The target is a DUF3795 domain-containing protein from Candidatus Thorarchaeota.

Target sequence: MTESTIAYCGLDCATCPAHLAWKNDDDKLRKKQAAEWGSPDYPITAEEINCVGCKVDAEPKFKFCAACGVKSCASERGVETCAHCDDYGCDTLEGWLQQAGDELRQKLEKMRAAL

Starting nanobody, numbered sequentially along the chain: QVQLQESGGGLVQAGGSLRLSCAVSGSISNFPELGWYRQAPGKQREFVASIISEGYIDYRDSVKGRFTISRDNAKNTVYLQMNSLKPEDTAVYYCNAVRLINLPNMEYIVYWGQGTQVTVSS

Predicted structure:
Amino acid sequence: MTESTIAYCGLDCATCPAHLAWKNDDDKLRKKQAAEWGSPDYPITAEEINCVGCKVDAEPKFKFCAACGVKSCASERGVETCAHCDDYGCDTLEGWLQQAGDELRQKLEKMRAAL
Amino acid sequence: QVQLQESGGGLVQAGGSLRLSCAVSGSISNFPELGWYRQAPGKQREFVASIISEGYIDYRDSVKGRFTISRDNAKNTVYLQMNSLKPEDTAVYYCNAVRLINLPNMEYIVYWGQGTQVTVSS
């Protein structure tokens, strides 16, 4: 289960609160995480803390997973992750990594080097 | 720093239309979510519409079917087309942009524009 939950961009859905809340149908976690992720300037509802994971072609998904260009590209190409793609380092992935942070970039680099 | 500037507001008769624009300094592709909010006098600011990467869109129920949010990444602009306007739509309209700083911790910064007045006369 946990190894199969690695997203196309390298994030580990097994530790994602939105995935865990969906998997366990855990409304207490949903309320807690909505309060932690949200703010007065950016409210997040408990209902939004709900995600099957980016590799499942179904709802629900957290909104950044639902609308993710990396997910759309990688799933269309049929690759396991962006680290497995012949076009690694493309504009779509680079645009996402600039938002997602250096830790995720380093994880993908490590995954690709191990192939 | 990131700056957002709204335009396109004004006075319009009920049933009329307005198109708001929000120019974003720098590249709009750096903002996975952009949105419109509004605030009427004496009321709290309320959500109107949002658009995230790849065109995932949400609307406040009271404007669904009348308002359309869109983005033009080449022009670094987000739009709000407002049709069938009602006096209750009268407010200052603000655009915002959300920049993600760190996932999976959901760290972000929200940038706001200065606002543009929309007044709908009956």

Nothing here was measured: the structures were modelled, and every effect on binding is a prediction from how the modelled interface scored.

## Trial 1: positions 29 and 56

The first swaps were serine 29 to threonine in CDR1 and tyrosine 56 to glutamate in CDR2. Ser29 had a backbone hydrogen bond to target Gln99, and Tyr56 lay against target Ala66 and Ala67. The pair ranked lower than the starting design, with no reliable pose. A charge may suit those nonpolar alanines poorly, though either swap could have been responsible.

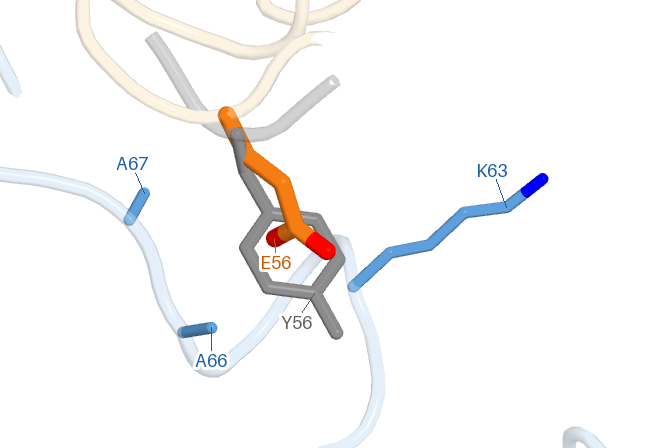
Tyrosine 56 to glutamate near Lys63, Ala66 and Ala67, with the old side chain gray, the new one orange and target residues blue. Dashes in these pictures mark polar contacts in a single prediction; the description keeps to bonds found in a majority of the models.

## Trial 2: positions 104 and 110

In CDR3, proline 104 to leucine came with valine 110 to threonine. The proline had touched target Leu11, and the valine target Asp41 and Tyr42. The predicted effect was neutral. Leu104 kept Leu11 and reached target Glu103, while Thr110 retained only Tyr42, so the changes may have offset each other.

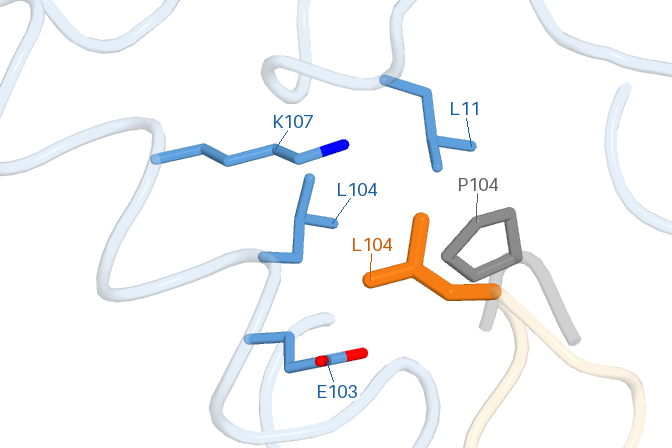
Proline 104 to leucine, with target Leu11, Glu103, Leu104 and Lys107.

## Trial 3: positions 53 and 100

Serine 53 to glycine altered a CDR2 residue that grazed target Ala67, and leucine 100 to lysine a CDR3 residue resting on target Phe64. This scored far below the incumbent and could not be placed confidently. Lysine may have put a charge in greasy surroundings, or glycine may have loosened CDR2.

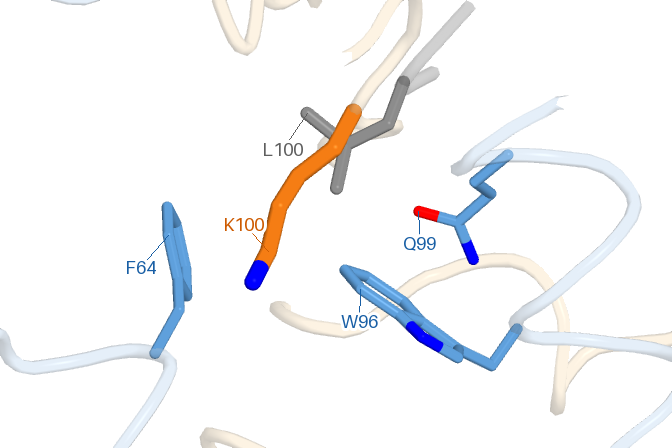
Leucine 100 to lysine, with target Phe64, Trp96 and Gln99.

## Trial 4: position 101

The only swap was isoleucine 101 to tryptophan, at a CDR3 position that just brushed target Gln99, Ala100 and Gly101. The result was a large predicted loss, without a dependable pose. Such light contacts hardly explain that, but the bulky ring may have disturbed the loop's shape.

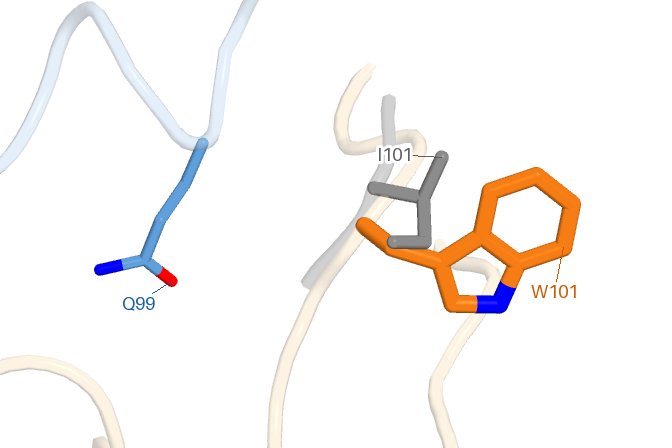
Isoleucine 101 to tryptophan beside target Gln99.

## Trial 5: positions 32 and 100

Proline 32 to serine, in CDR1, accompanied leucine 100 to asparagine. Both old residues had touched target Phe64, and the proline also met target Gln99. The variant ranked level with the incumbent.

Ser32 kept Phe64, while Asn100 lay against Gln99. Binder Leu103 picked up Phe64 and a backbone bond to Gln99, though binder Ser29 lost its own bond there. The loop seemed to compensate by rearranging.

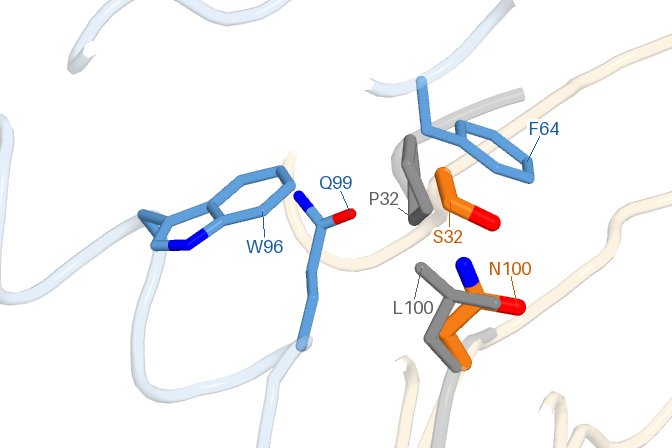
Leucine 100 to asparagine and proline 32 to serine, with target Phe64, Trp96 and Gln99.

## Trial 6: positions 32 and 101

Next came proline 32 to valine and isoleucine 101 to leucine. Pro32 had sat against target Phe64 and Gln99, while Ile101 skimmed target Gln99 through Gly101. The design ranked higher and became the incumbent, carrying both swaps forward.

Val32 touched only Phe64, Leu101 stayed peripheral, and binder Val110 lost target Tyr42. These contacts did not explain the gain, and neither swap could be credited separately.

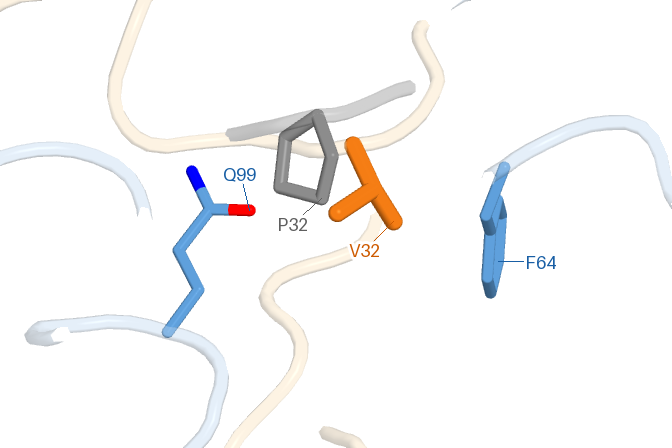
Proline 32 to valine, with target Phe64 and Gln99.

## Trial 7: position 101

Leucine 101 to phenylalanine replaced a side chain only lightly touching target Gln99 and Gly101. The predicted effect was strongly negative, and the pose was uncertain. Together with the tryptophan result, this suggested that the position accommodated aliphatic side chains much better than aromatic rings.

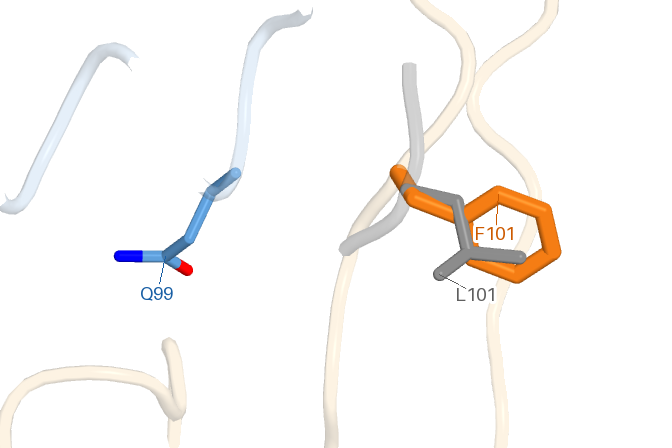
Leucine 101 to phenylalanine beside target Gln99.

## Trial 8: positions 100 and 103

This trial combined leucine 100 to glutamate with leucine 103 to valine. Binder Leu100 had contacted target Phe64 and Gln99. Binder Leu103 had nestled against target Leu11, Trp96 and Ala100, bonding backbone to backbone with Ala100. The pair ranked far lower, with no trustworthy pose. Burying a charge and shortening a hydrophobic anchor were both plausible causes.

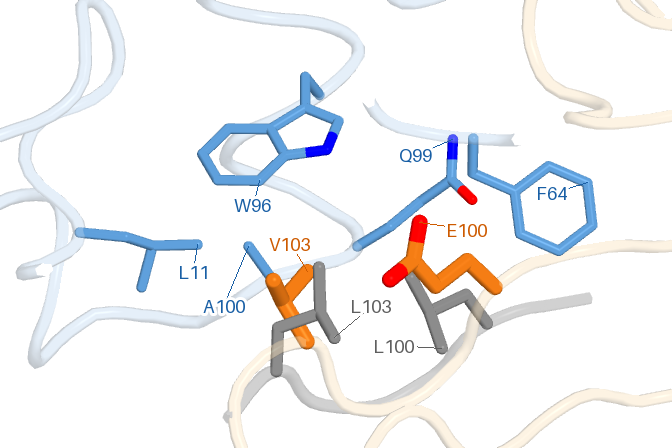
Leucine 103 to valine and leucine 100 to glutamate, with target Leu11, Phe64, Trp96, Gln99 and Ala100.

## Trial 9: positions 30 and 56

The swaps were asparagine 30 to serine and tyrosine 56 to histidine. Asn30, in CDR1, had grazed target Gln98 and Gln99. Tyr56 covered target Ala66 and Ala67 and, in this incumbent, hydrogen-bonded to the Ala66 backbone. The ranking hardly moved. Ser30 still brushed Gln99, and His56 reproduced the tyrosine's contacts, so a smaller ring apparently sufficed.

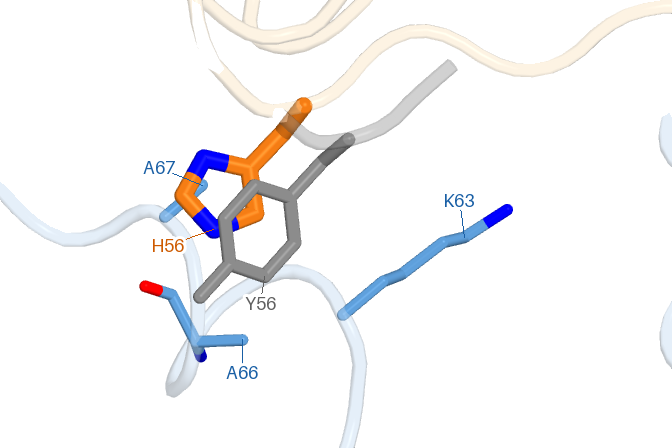
Tyrosine 56 to histidine, with target Lys63, Ala66 and Ala67.

## Trial 10: position 33

Glutamate 33 to tyrosine changed a CDR1 residue that formed a salt bridge with target Lys63 and both touched and hydrogen-bonded to target Tyr42. A large predicted loss followed, with no credible pose. Tyrosine is bulkier and uncharged, so it probably could not replace a carboxylate serving two partners.

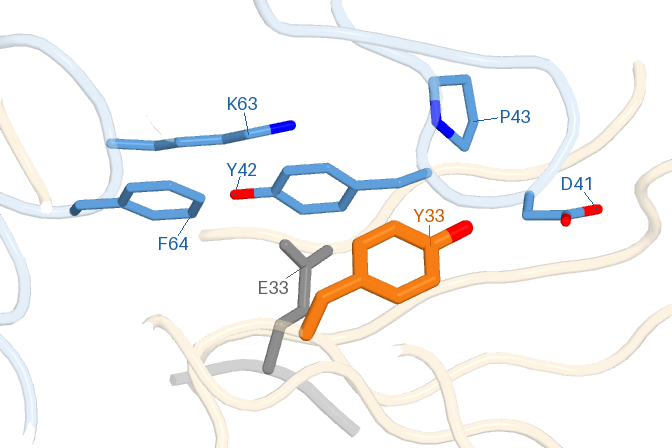
Glutamate 33 to tyrosine, with target Asp41, Tyr42, Pro43, Lys63 and Phe64.

## Trial 11: position 56

Tyrosine 56 to phenylalanine removed the hydroxyl from the residue that covered target Ala66 and Ala67 and bonded to the Ala66 backbone. It scored about even with the incumbent and was not kept. Phe56 covered both alanines without the hydrogen bond, suggesting that the bond contributed little.

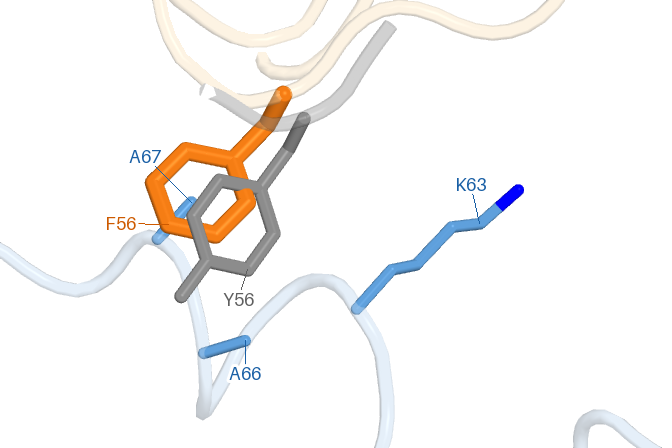
Tyrosine 56 to phenylalanine, with target Lys63, Ala66 and Ala67.

## Trial 12: positions 32 and 103

Valine 32 to proline, a reversion, was paired with leucine 103 to isoleucine. Val32 had touched target Phe64, and binder Leu103 had met target Leu11, Trp96 and Ala100. The predicted effect was negative.

Pro32 kept Phe64. Ile103 lost Leu11, and its backbone bond moved from Ala100 to target Gln99. Binder Asn102 also bonded to Gln99, while binder Ser29 and Trp112 each lost a hydrogen bond. Isoleucine's branching may have shifted the loop, but the reversion could also have cost something.

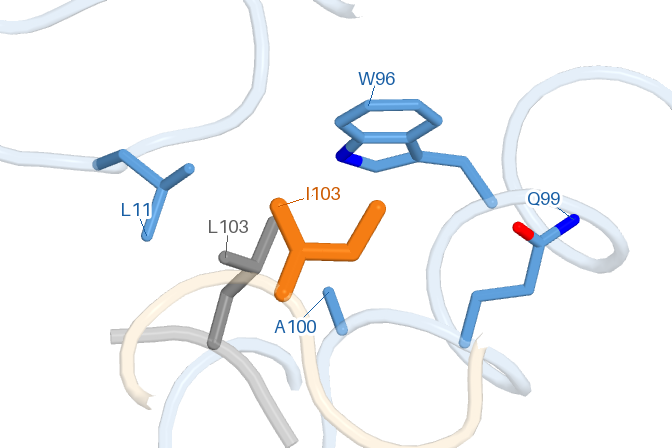
Leucine 103 to isoleucine, with target Leu11, Trp96, Gln99 and Ala100.

## Trial 13: positions 33 and 100

Here glutamate 33 to alanine joined leucine 100 to glycine. Glu33 had engaged target Tyr42 and Lys63, and Leu100 target Phe64 and Gln99. The variant scored well below the incumbent and had no convincing pose. Losing the carboxylate again was a likely cause, although glycine also removed packing and added flexibility.

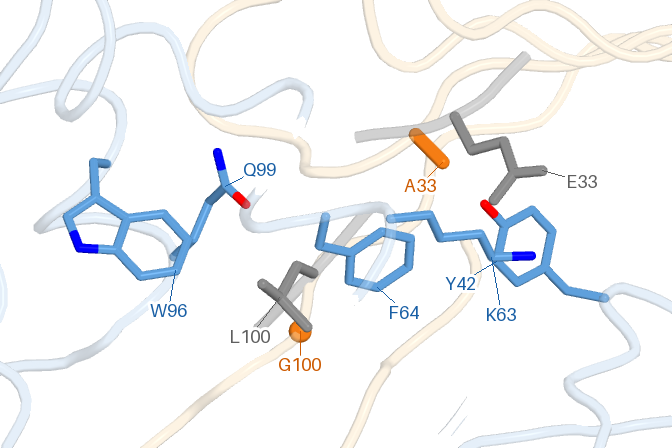
Glutamate 33 to alanine and leucine 100 to glycine, with target Tyr42, Lys63, Phe64, Trp96 and Gln99.

## Trial 14: position 108

Tyrosine 108 to tryptophan was tried alone in CDR3. The tyrosine had leaned on target Tyr42 and hydrogen-bonded to the backbones of target Trp37 and Ser39, as well as the Ser39 side chain. It ranked much lower, with its placement unresolved. The site probably needed tyrosine's particular combination of ring size and hydroxyl.

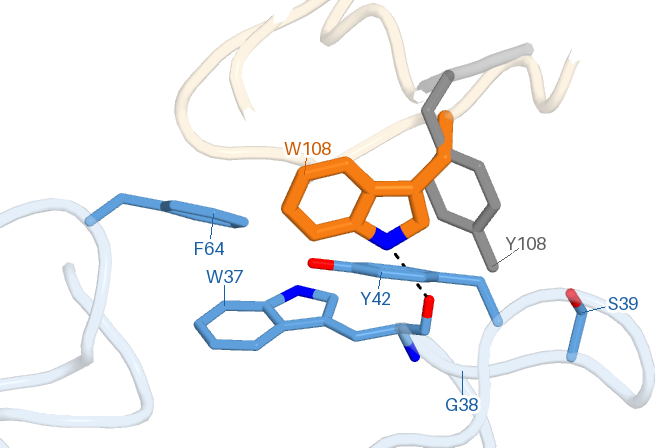
Tyrosine 108 to tryptophan, with target Trp37, Gly38, Ser39, Tyr42 and Phe64.

## Trial 15: positions 56 and 108

The swaps were tyrosine 56 to arginine and tyrosine 108 to arginine. The first ring had covered target Ala66 and Ala67, and the second had engaged target Trp37, Ser39 and Tyr42. The predicted loss was large, and no reliable pose emerged. Flexible, charged chains probably mimicked the rings poorly, and position 108 had already proved sensitive.

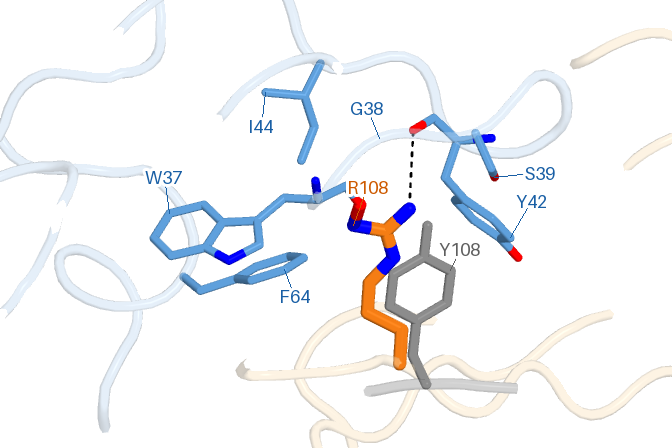
Tyrosine 108 to arginine, with target Trp37, Ser39, Tyr42 and Phe64.

## Trial 16: position 105

Asparagine 105 to arginine changed a CDR3 residue with no consistent target contact. This scored above the incumbent and replaced it.

Arg105 formed a salt bridge with target Glu103. Binder Val32 gained a backbone bond to target Gln99 and binder Pro104 reached target Leu104, while binder Leu103 lost target Leu11. The new charge pair was the likeliest reason, since it recruited an idle position.

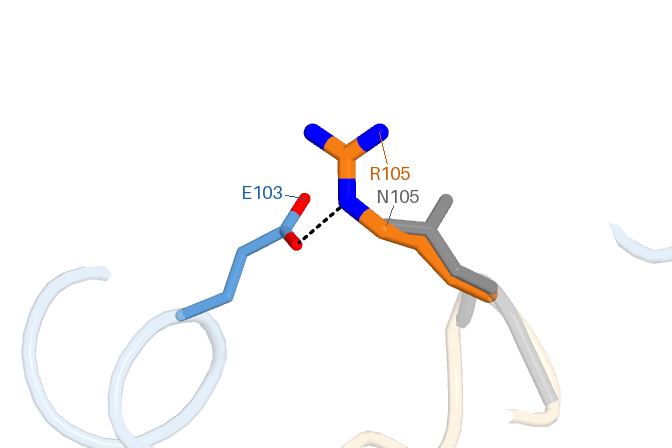
Asparagine 105 to arginine beside target Glu103.

## Trial 17: positions 56 and 104

Tyrosine 56 to phenylalanine returned alongside proline 104 to isoleucine. Tyr56 had rested on target Ala66 and Ala67, and Pro104 on target Leu11 and Leu104. The outcome was a predicted gain, and both swaps entered the incumbent.

Phe56 kept the alanines, and Ile104 lay against target Glu103 and Leu104. Binder Leu103 regained Leu11, while binder Leu100 lost target Phe64. Because Phe56 alone had been neutral in an earlier background, isoleucine's hydrophobic packing on the helix was the likelier contributor.

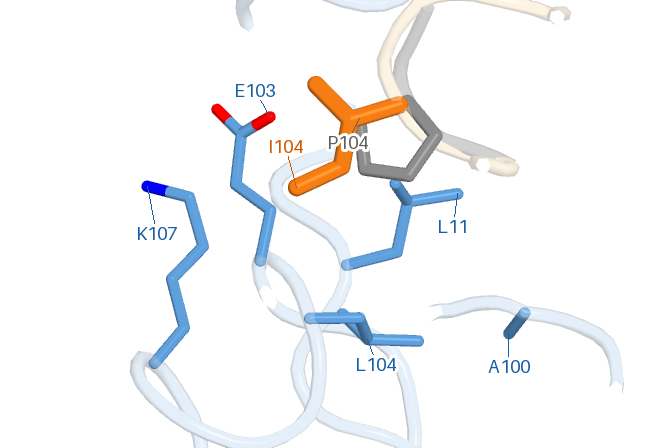
Proline 104 to isoleucine, with target Leu11, Ala100, Glu103, Leu104 and Lys107.

## Trial 18: positions 56 and 108

Phenylalanine 56 to leucine came with tyrosine 108 to glycine. Phe56 had covered target Ala66 and Ala67, while Tyr108 touched target Trp37 and Tyr42 and bonded to Trp37 and Ser39. The design ranked far lower, and its pose was unreliable. Deleting the tyrosine side chain could account for that, leaving leucine's effect unknown.

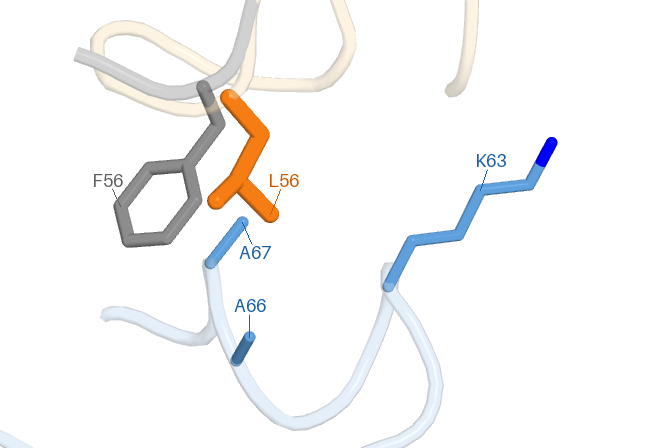
Phenylalanine 56 to leucine, laid onto the earlier design's pose, with target Lys63, Ala66 and Ala67.

## Trial 19: positions 100 and 104

Leucine 100 to threonine was combined with isoleucine 104 to tyrosine. Leu100 had touched target Gln99, and Ile104 target Glu103 and Leu104. The predicted effect was sharply negative.

Thr100 bonded to the Gln99 backbone, and Tyr104 met target Leu11 instead of the helix. Binder Leu103 traded Leu11 for target Phe64 and a backbone bond to Gln99, and binder Asn102 lost its bond to target Glu103. The ring may have displaced the loop tip, though threonine could have shared the blame.

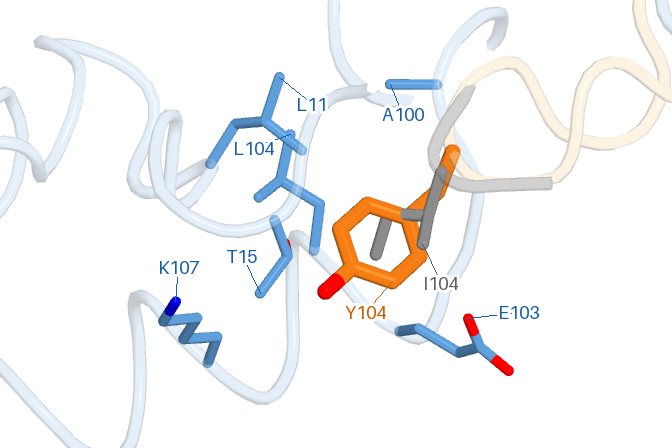
Isoleucine 104 to tyrosine, with target Leu11, Thr15, Ala100, Glu103, Leu104 and Lys107.

## The best design

The incumbent from trial 17 finished best: QVQLQESGGGLVQAGGSLRLSCAVSGSISNFVELGWYRQAPGKQREFVASIISEGFIDYRDSVKGRFTISRDNAKNTVYLQMNSLKPEDTAVYYCNAVRLLNLIRMEYIVYWGQGTQVTVSS

It carried Val32, Phe56, Leu101, Ile104 and Arg105, ranked far higher than the start, and had a confidently predicted interface.

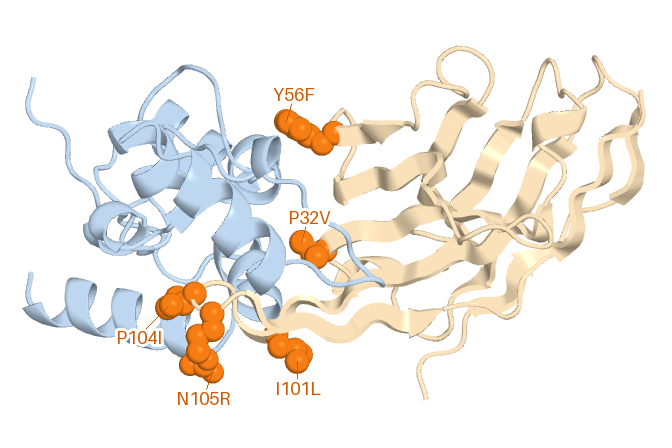
The final complex, with the target pale blue, the binder pale orange and side chains differing from the start as orange spheres.

The predictions favored two polar anchors on the binder: Glu33 pairing with target Lys63 and Tyr42, and Tyr108 against target Trp37, Ser39 and Tyr42. They also favored a positive charge at binder 105, facing target Glu103.

Hydrophobic contacts supplied much of the rest. Binder Leu103 met target Leu11, Trp96 and Ala100, with binder Ile104 against the neighboring helix and a ring at binder 56 over the two alanines. Binder Val32 touched target Phe64, as did Ile52 and Met106, which were never varied.

The clearest predicted liabilities were aromatics at binder 101 and replacing Glu33 or Tyr108. Charges at binder 56 or 100, valine or isoleucine at 103, and tyrosine at 104 also looked risky, although each was tested only alongside another swap.